Mutating a minibinder against a DUF4402 domain-containing protein

The target is a DUF4402 domain-containing protein from Chitinophagaceae: MNSQELTTGALVAVGAPHSQQVGITFTFTAGLGQATSSLFRKGVLINMQSISSSGSVQFSEAQSGDVISVNGICTGNATIVIDTPTTPATPDQFNAGLIIAGYLIN

The starting minibinder is: PIPRLRFRVDVEKIRILSKEQEYDLSNPLTININLDDPDKAIVKLADGTIRTYDAKPKIKKEGSIKILDFEIDLN

The two are predicted to dock like this:
């Protein structure tokens, strides 16, 4: 293959989805924090993970075009980092209070 | 035509009970509301622009639970 990129003759399945592991890391700098992350594909819930203190959650089946929806609440500042490119981008920082966030996996 | 976002939060236990969205998820954004001063929401749009919107909190009771119900018009 090469190179072959299957360059020409191939009406290959260009853009075939590739599942990937995507991690979301939450840092709650003081006090309490909790968050639920939901992975949506074309509006359908694929998986959901929750965390009740600083740490990371993982989705092993994520794909470009999926949306990670985060619902969180914290008593101090919080940071969200997603380890793949998203729109809007991370790292993302929040003041204490309610966090409602959506991240499109690029 | 402005997207509208609604959330219901259990203020006693500080938990989110439900979220309703009336906007296209293909253009997601982030929202941050200080529950001690919930009249305003800080919104980060897909392009990174940060704006402040009225959050329009309403206090409701469902059974014994007090709820803040927010409605944010993104205009």
């Amino acid at each position: 293959m090469n190179s072959q990129e299957l360059t020409t003759g191939a009406l290959v399945a260009v853009g075939a989805p590739h599942s990937q592991q995507v991690g979301i890391t939450f840092t709650f700098t003081a006090g309490l924090g909790q968050a639920t992350s939901s992975l949506f594909r074309k509006g359908v819930l694929i998986n959901m993970q929750s965390i009740s203190s600083s740490g990371s959650v993982q989705f092993s089946e994520a794909q470009s075009g999926d949306v990670i929806s985060v619902n969180g609440i914290c008593t101090g500042n919080a940071t969200i980092v997603i380890d793949t490119p998203t729109t809007p981008a991370t790292p993302d920082q929040f003041n204490a209070g309610l966090i409602i966030a959506g991240y499109l996996i690029n | 035509p402005i997207p509208r976002l609604r959330f219901r939060v259990d203020v006693e236990k500080i938990r989110i009970l439900s979220k309703e969205q009336e906007y296209d998820l293909s253009n997601p954004l982030t929202i941050n509301i200080n529950l001690d001063d919930p009249d305003k929401a800080i919104v980060k749009l897909a392009d990174g622009t940060i704006r402040t919107y009225d959050a329009k909190p309403k206090i409701k009771k469902e059974g014994s639970i007090k709820i803040l119900d927010f409605e944010i018009d993104l205009n």

All structures and outcomes here come from computational predictions of the interface, and none has been checked by experiment.

The first design makes I14→Y + T30→N + N34→I in the binder. I14 rests on target I73, T30 lies against target F94, A101 and Y103, and loop residue N34 only grazes the target. Predicted binding is far weaker, so the starting sequence remains the baseline. The model cannot place this variant reliably, which leaves the cause open.

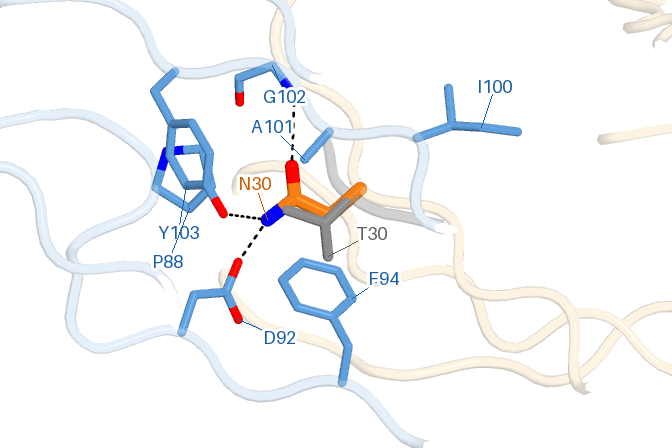
T30→N near target F94, A101 and Y103, with the old side chain gray, the new one orange and target residues blue. Each close-up shows one of several predicted models, with close polar atoms joined by dashes; the description keeps to bonds found in a majority of the models.

F7→V + L29→T alters binder strands 1 and 3. F7 touches target I100, while L29 pairs its backbone with target G102. The calculation strongly disfavors this design. T29 keeps the backbone hydrogen bond, but V7 meets target L98 instead of I100, and binder N32 stops resting against target N95. Valine may be too short to replace the ring.

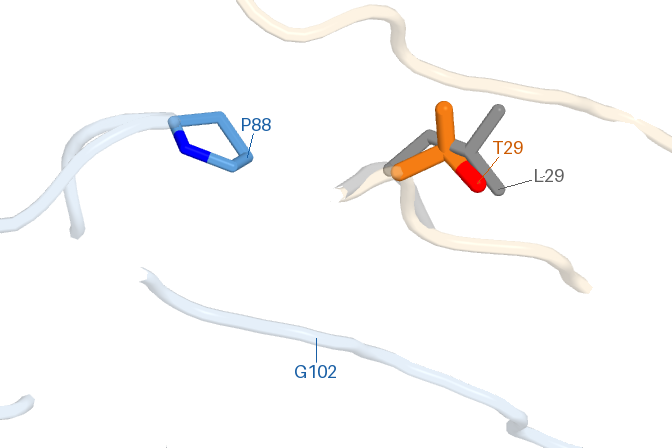
L29→T beside target P88 and G102.

Next comes K19→T + S26→G + N32→M + F70→V. K19 hydrogen-bonds to target S69 and N71, S26 skims target L104, and F70 touches target L98. N32 lies on target F94 and hydrogen-bonds to the target backbone at N95 and L98. Predicted affinity decreases sharply. No dependable pose emerges, though methionine's inability to replace the amide's hydrogen bonds could contribute.

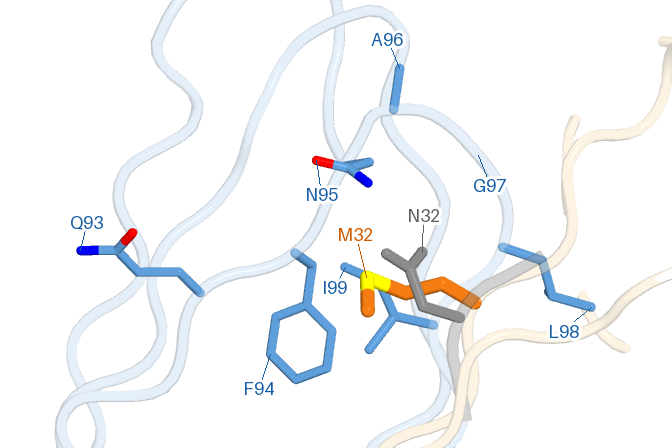
N32→M laid onto the baseline pose, near target F94, N95 and L98.

N32→H + L35→V + K44→N changes that same asparagine, a loop leucine touching target L98, and a strand 4 lysine that forms a salt bridge with target D92. By the model, this design is much less likely to bind. Its placement is uncertain, but removing the positive charge opposite D92 is one plausible cost.

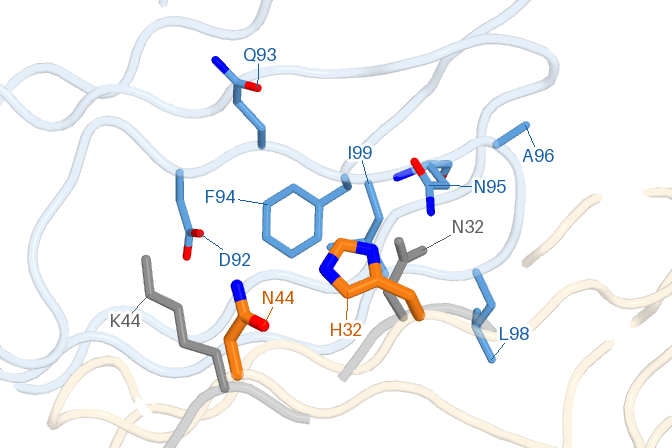
N32→H + K44→N laid onto the baseline pose, with target D92, F94 and N95.

In I16→V + D54→K + K66→L, only I16 starts at the interface, reaching from strand 2 to target N71, L98 and I100. Predicted binding is stronger, and this becomes the baseline. V16 sits against target G72 and I73, with a backbone hydrogen bond to target Q34, while K54 and L66 make no lasting contact. Binder L5, I14 and R15 gain target I100, T75 and Q34, respectively, although V9 and I33 lose their packing against target L98 and K19 its hydrogen bond to target N71. The smaller side chain may let strand 2 settle differently.

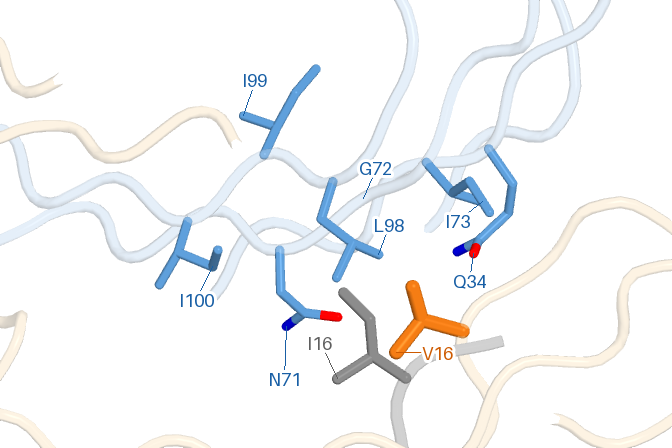
I16→V among target Q34, N71, G72 and I73.

On this baseline, F7→L + P28→I replaces the ring that now spans target L98 and I100, plus a loop proline touching target T87. The design is heavily disfavored by the calculation. With no trustworthy pose, lost aromatic packing and a looser loop remain guesses.

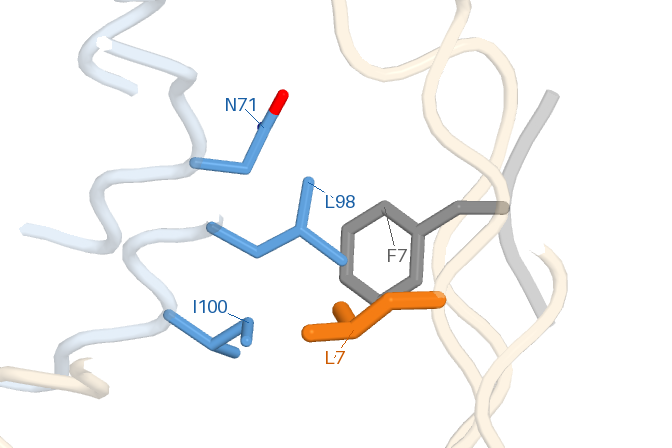
F7→L laid onto the baseline pose, near target N71, L98 and I100.

V16→S + K44→N changes the valine against target G72 and I73 and the lysine that engages target P88, A89 and D92. Predicted affinity falls steeply. The model finds no convincing arrangement, perhaps because a nonpolar contact and the salt bridge are removed together.

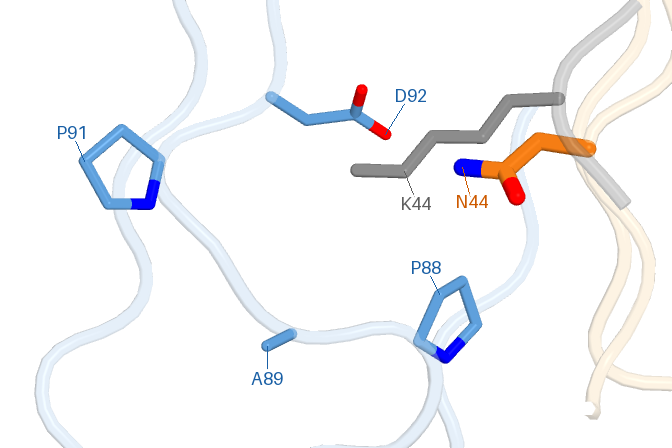
K44→N with target P88, A89, P91 and D92.

F7→L + N27→S + L45→V revisits the ring over target L98 and I100, along with residues that merely brush target G102 and P88. Predicted binding is much weaker. L7 reaches only I100, S27 has no stable contact, and V45 stays marginal. Binder V16 gains target N71, but binder F70 loses target L98, so poorer coverage of that leucine is a possible cause.

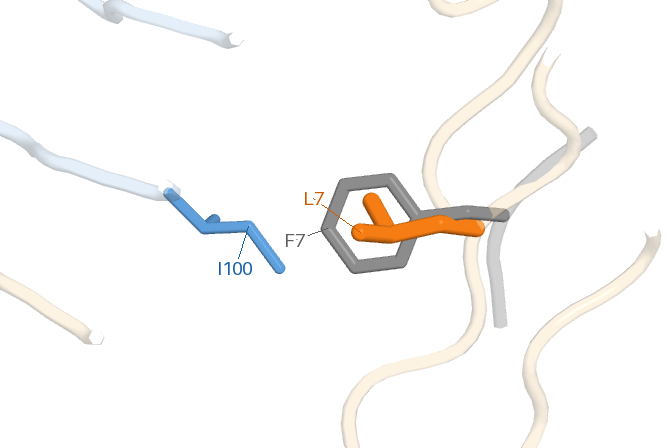
F7→L beside target I100, with the old binder laid onto the new pose.

With K19→Y + S26→E, the residues replaced touch target N71 from strand 2 and target V67 from a loop. The calculation favors the pair, and both enter the baseline. Y19 lies against target N71 and I100, while E26 has no steady partner. The ring plausibly helps bury I100, though its effect cannot be separated from the glutamate's.

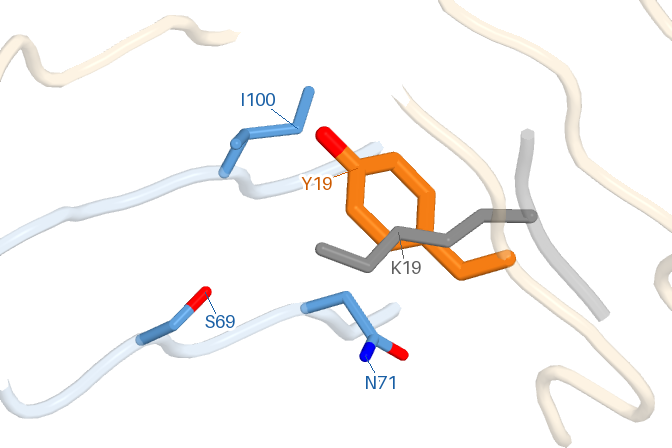
K19→Y near target S69, N71 and I100.

F7→I + R15→P + Y19→N + L25→G changes both rings over target I100, the arginine against target Q34, and a loop leucine on target F40. The model rates binding as far less likely. It offers no reliable complex to inspect, but nonpolar surface is removed, and proline, lacking a backbone NH, could disturb strand 2.

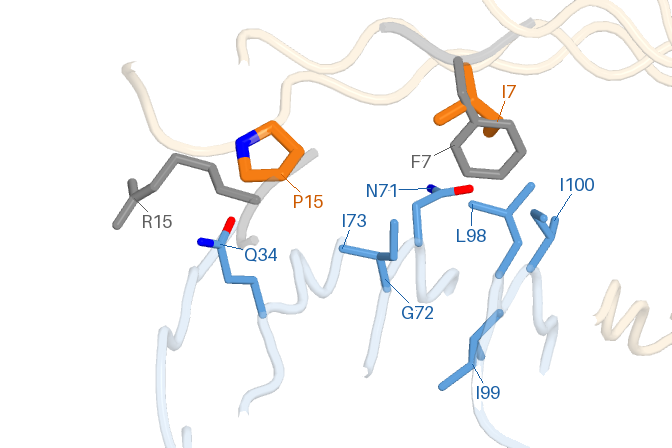
F7→I + R15→P with target Q34, I73, L98 and I100.

In R15→T + V16→I + L29→F + I33→V, binder R15 and V16 meet target Q34, while L29 and I33 pair with the target backbone at G102 and L98. Predicted affinity decreases. All those contacts survive, and binder I16 and F7 add target N71, but Y19 loses target I100. A bulkier residue 16 may shift the nearby rings.

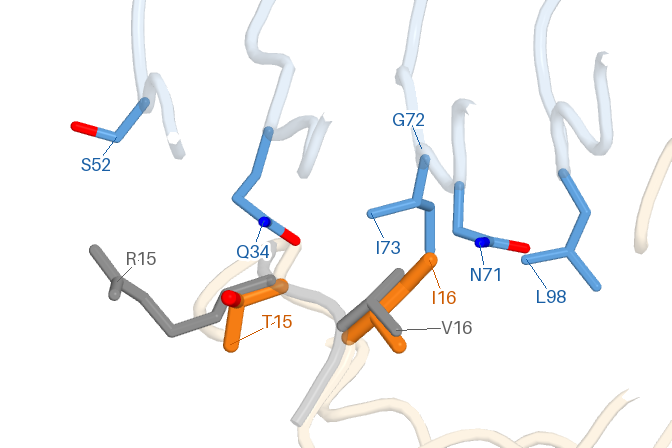
V16→I + R15→T near target Q34, N71, G72 and I73.

I14→L + R15→T + V16→I + T30→G repeats two of those mutations. Here I14 touches target L32, I73 and T75, and T30 touches target F94 and A101. The calculation disfavors the design. The new strand 2 residues keep their partners, but G30 hardly reaches the target, and binder V9 loses target I73. Glycine may cost packing and strand stability, although the mutations shared with the previous design are equally suspect.

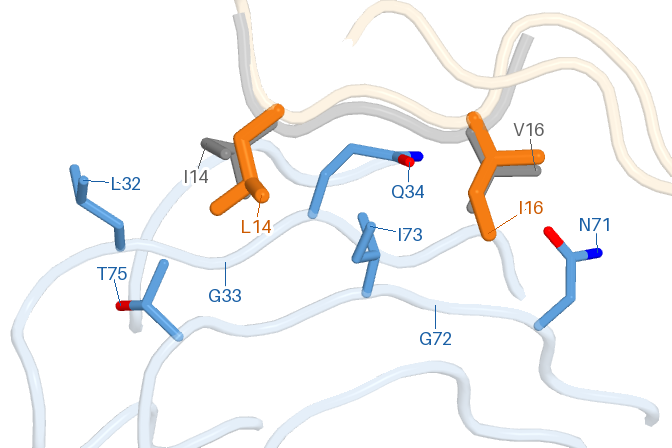
I14→L + V16→I beside target L32, Q34, I73 and T75.

F7→W + T30→L + N32→W enlarges the ring over target L98 and I100 and the strand 3 residues on target F94. Predicted binding weakens greatly. W7 adds target N71 and L30 adds target D92 and Y103, yet W32 lacks the asparagine's hydrogen bond to the backbone of target L98. The extra contact may not repay that loss or the strain of fitting larger groups.

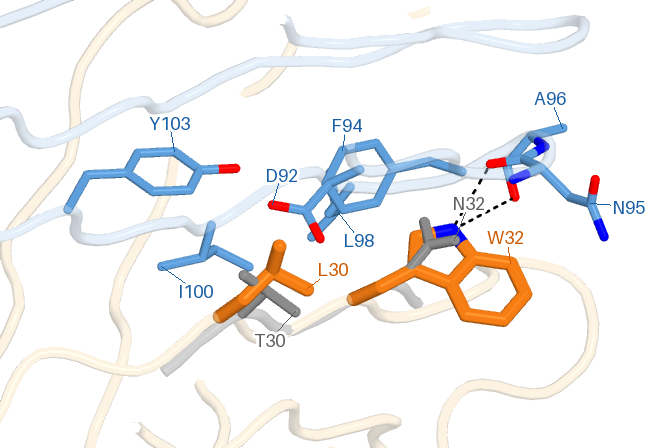
T30→L + N32→W with target D92, F94, N95 and Y103.

Another design combines I14→R + L25→F + L29→F + T30→K. I14 sits by target L32, I73 and T75, and the others meet target F40, G102 and F94, respectively. It is much less likely to bind, by the model. K30 forms a salt bridge with target D92, F25 moves to target V67, and F29 keeps its backbone bond. However, binder R14 and V9 both lose target I73, suggesting that a charge suits this largely nonpolar patch poorly.

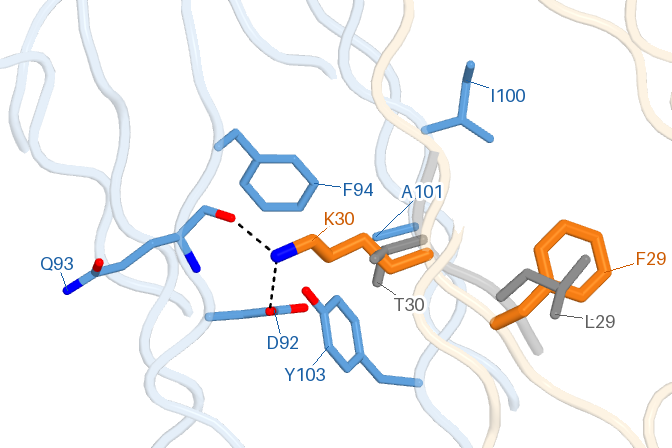
T30→K + L29→F near target D92, Q93 and F94.

L29→G + N32→D + K44→S alters the residue paired with target G102, the amide bonded to the target backbone at N95 and L98, and the partner of target D92. Predicted affinity drops markedly. G29 still pairs, but S44 loses the salt bridge, and D32 trades the backbone bonds for a different hydrogen bond to target N95. Aspartate cannot donate to backbone carbonyls, which probably adds to the cost.

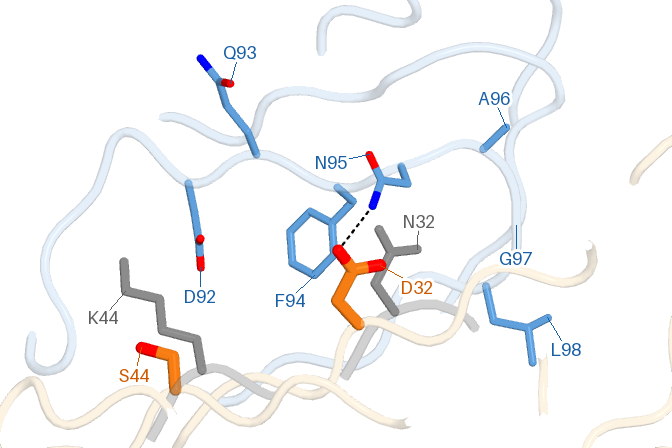
N32→D + K44→S among target D92, F94, N95 and L98.

For R15→L + Y19→R + Y23→G, the starting contacts are R15 with target Q34 and Y19 with target N71 and I100, while loop residue Y23 has none that persist. The calculation comes out strongly against it. L15 and R19 retain those partners, R19 adds a hydrogen bond to target S69, and binder V9 loses target I73. These contacts do not explain so large a change.

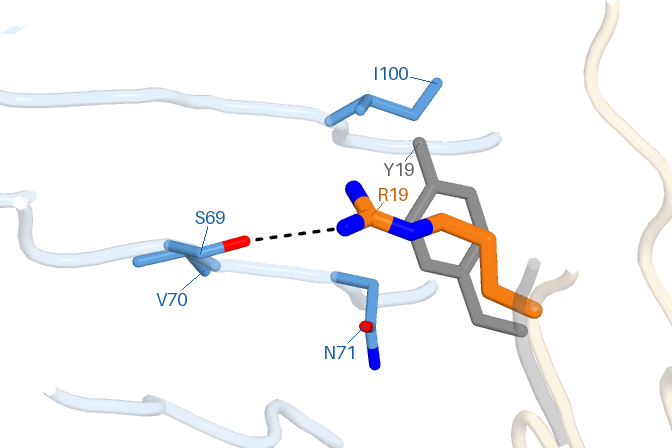
Y19→R beside target S69, N71 and I100.

P3→I + N27→E + L45→K + I67→D involves only binder residues without steady target contact, in strands 1, 4 and 7 and a loop. Predicted affinity increases, and all four join the baseline. K45 just brushes target P88 and the rest stay clear, so direct contacts do not account for the gain.

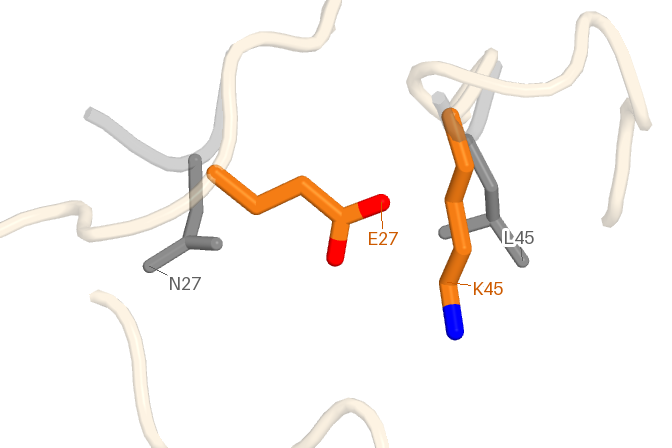
L45→K + N27→E, with no target residue close enough to draw.

In L5→D + Y19→F + N34→H + F70→L, binder L5 and Y19 touch target I100, N34 grazes target A96 and G97, and F70 rests on target L98. Predicted binding is weaker. D5 and F19 keep their contacts, and H34 gains target N95 and a hydrogen bond to the backbone of target A96, but L70 scarcely reaches L98. A carboxylate beside I100 and thinner cover over L98 are plausible penalties.

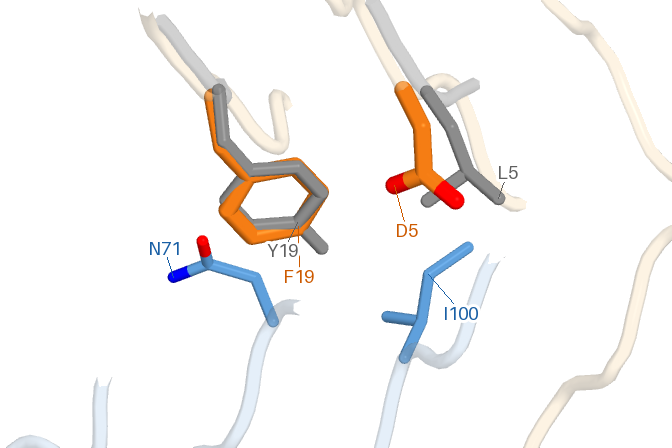
Y19→F + L5→D near target N71 and I100.

The best design overall carries P3→I + I16→V + K19→Y + S26→E + N27→E + L45→K + D54→K + K66→L + I67→D. Its interface is confidently modelled, and its predicted binding is far stronger than the starting design's. Its sequence is: PIIRLRFRVDVEKIRVLSYEQEYDLEEPLTININLDDPDKAIVKKADGTIRTYKAKPKIKKEGSILDLDFEIDLN

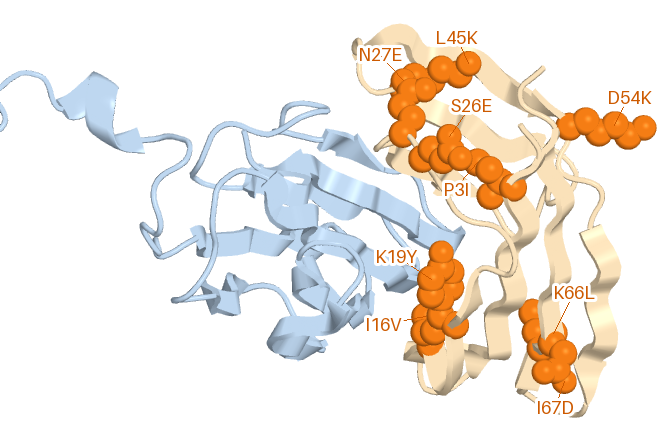
The whole final complex, with the target pale blue, the binder pale orange and side chains that differ from the start as orange spheres.

The predictions favor a binder whose strand 3 pairs its backbone, at L29, I31 and I33, with target G102, I100 and L98. Around that pairing they favor nonpolar cover: binder L5, F7, Y19 and I31 over target I100, binder F7, L35 and F70 over target L98, and binder V9, I14 and a compact V16 against target I73. The preferred polar residues are a small T30 beside target F94, an N32 amide donating to the target backbone, and a positive K44 opposite target D92.

Because mutations always come in groups, each positional preference is an inference. With that caution, the predictions argue against replacing binder F7, T30, N32 or K44, putting charges at binder positions 5 and 14, or introducing glycine or proline into the contacting strands. Larger side chains and added contacts do not by themselves bring stronger predicted binding.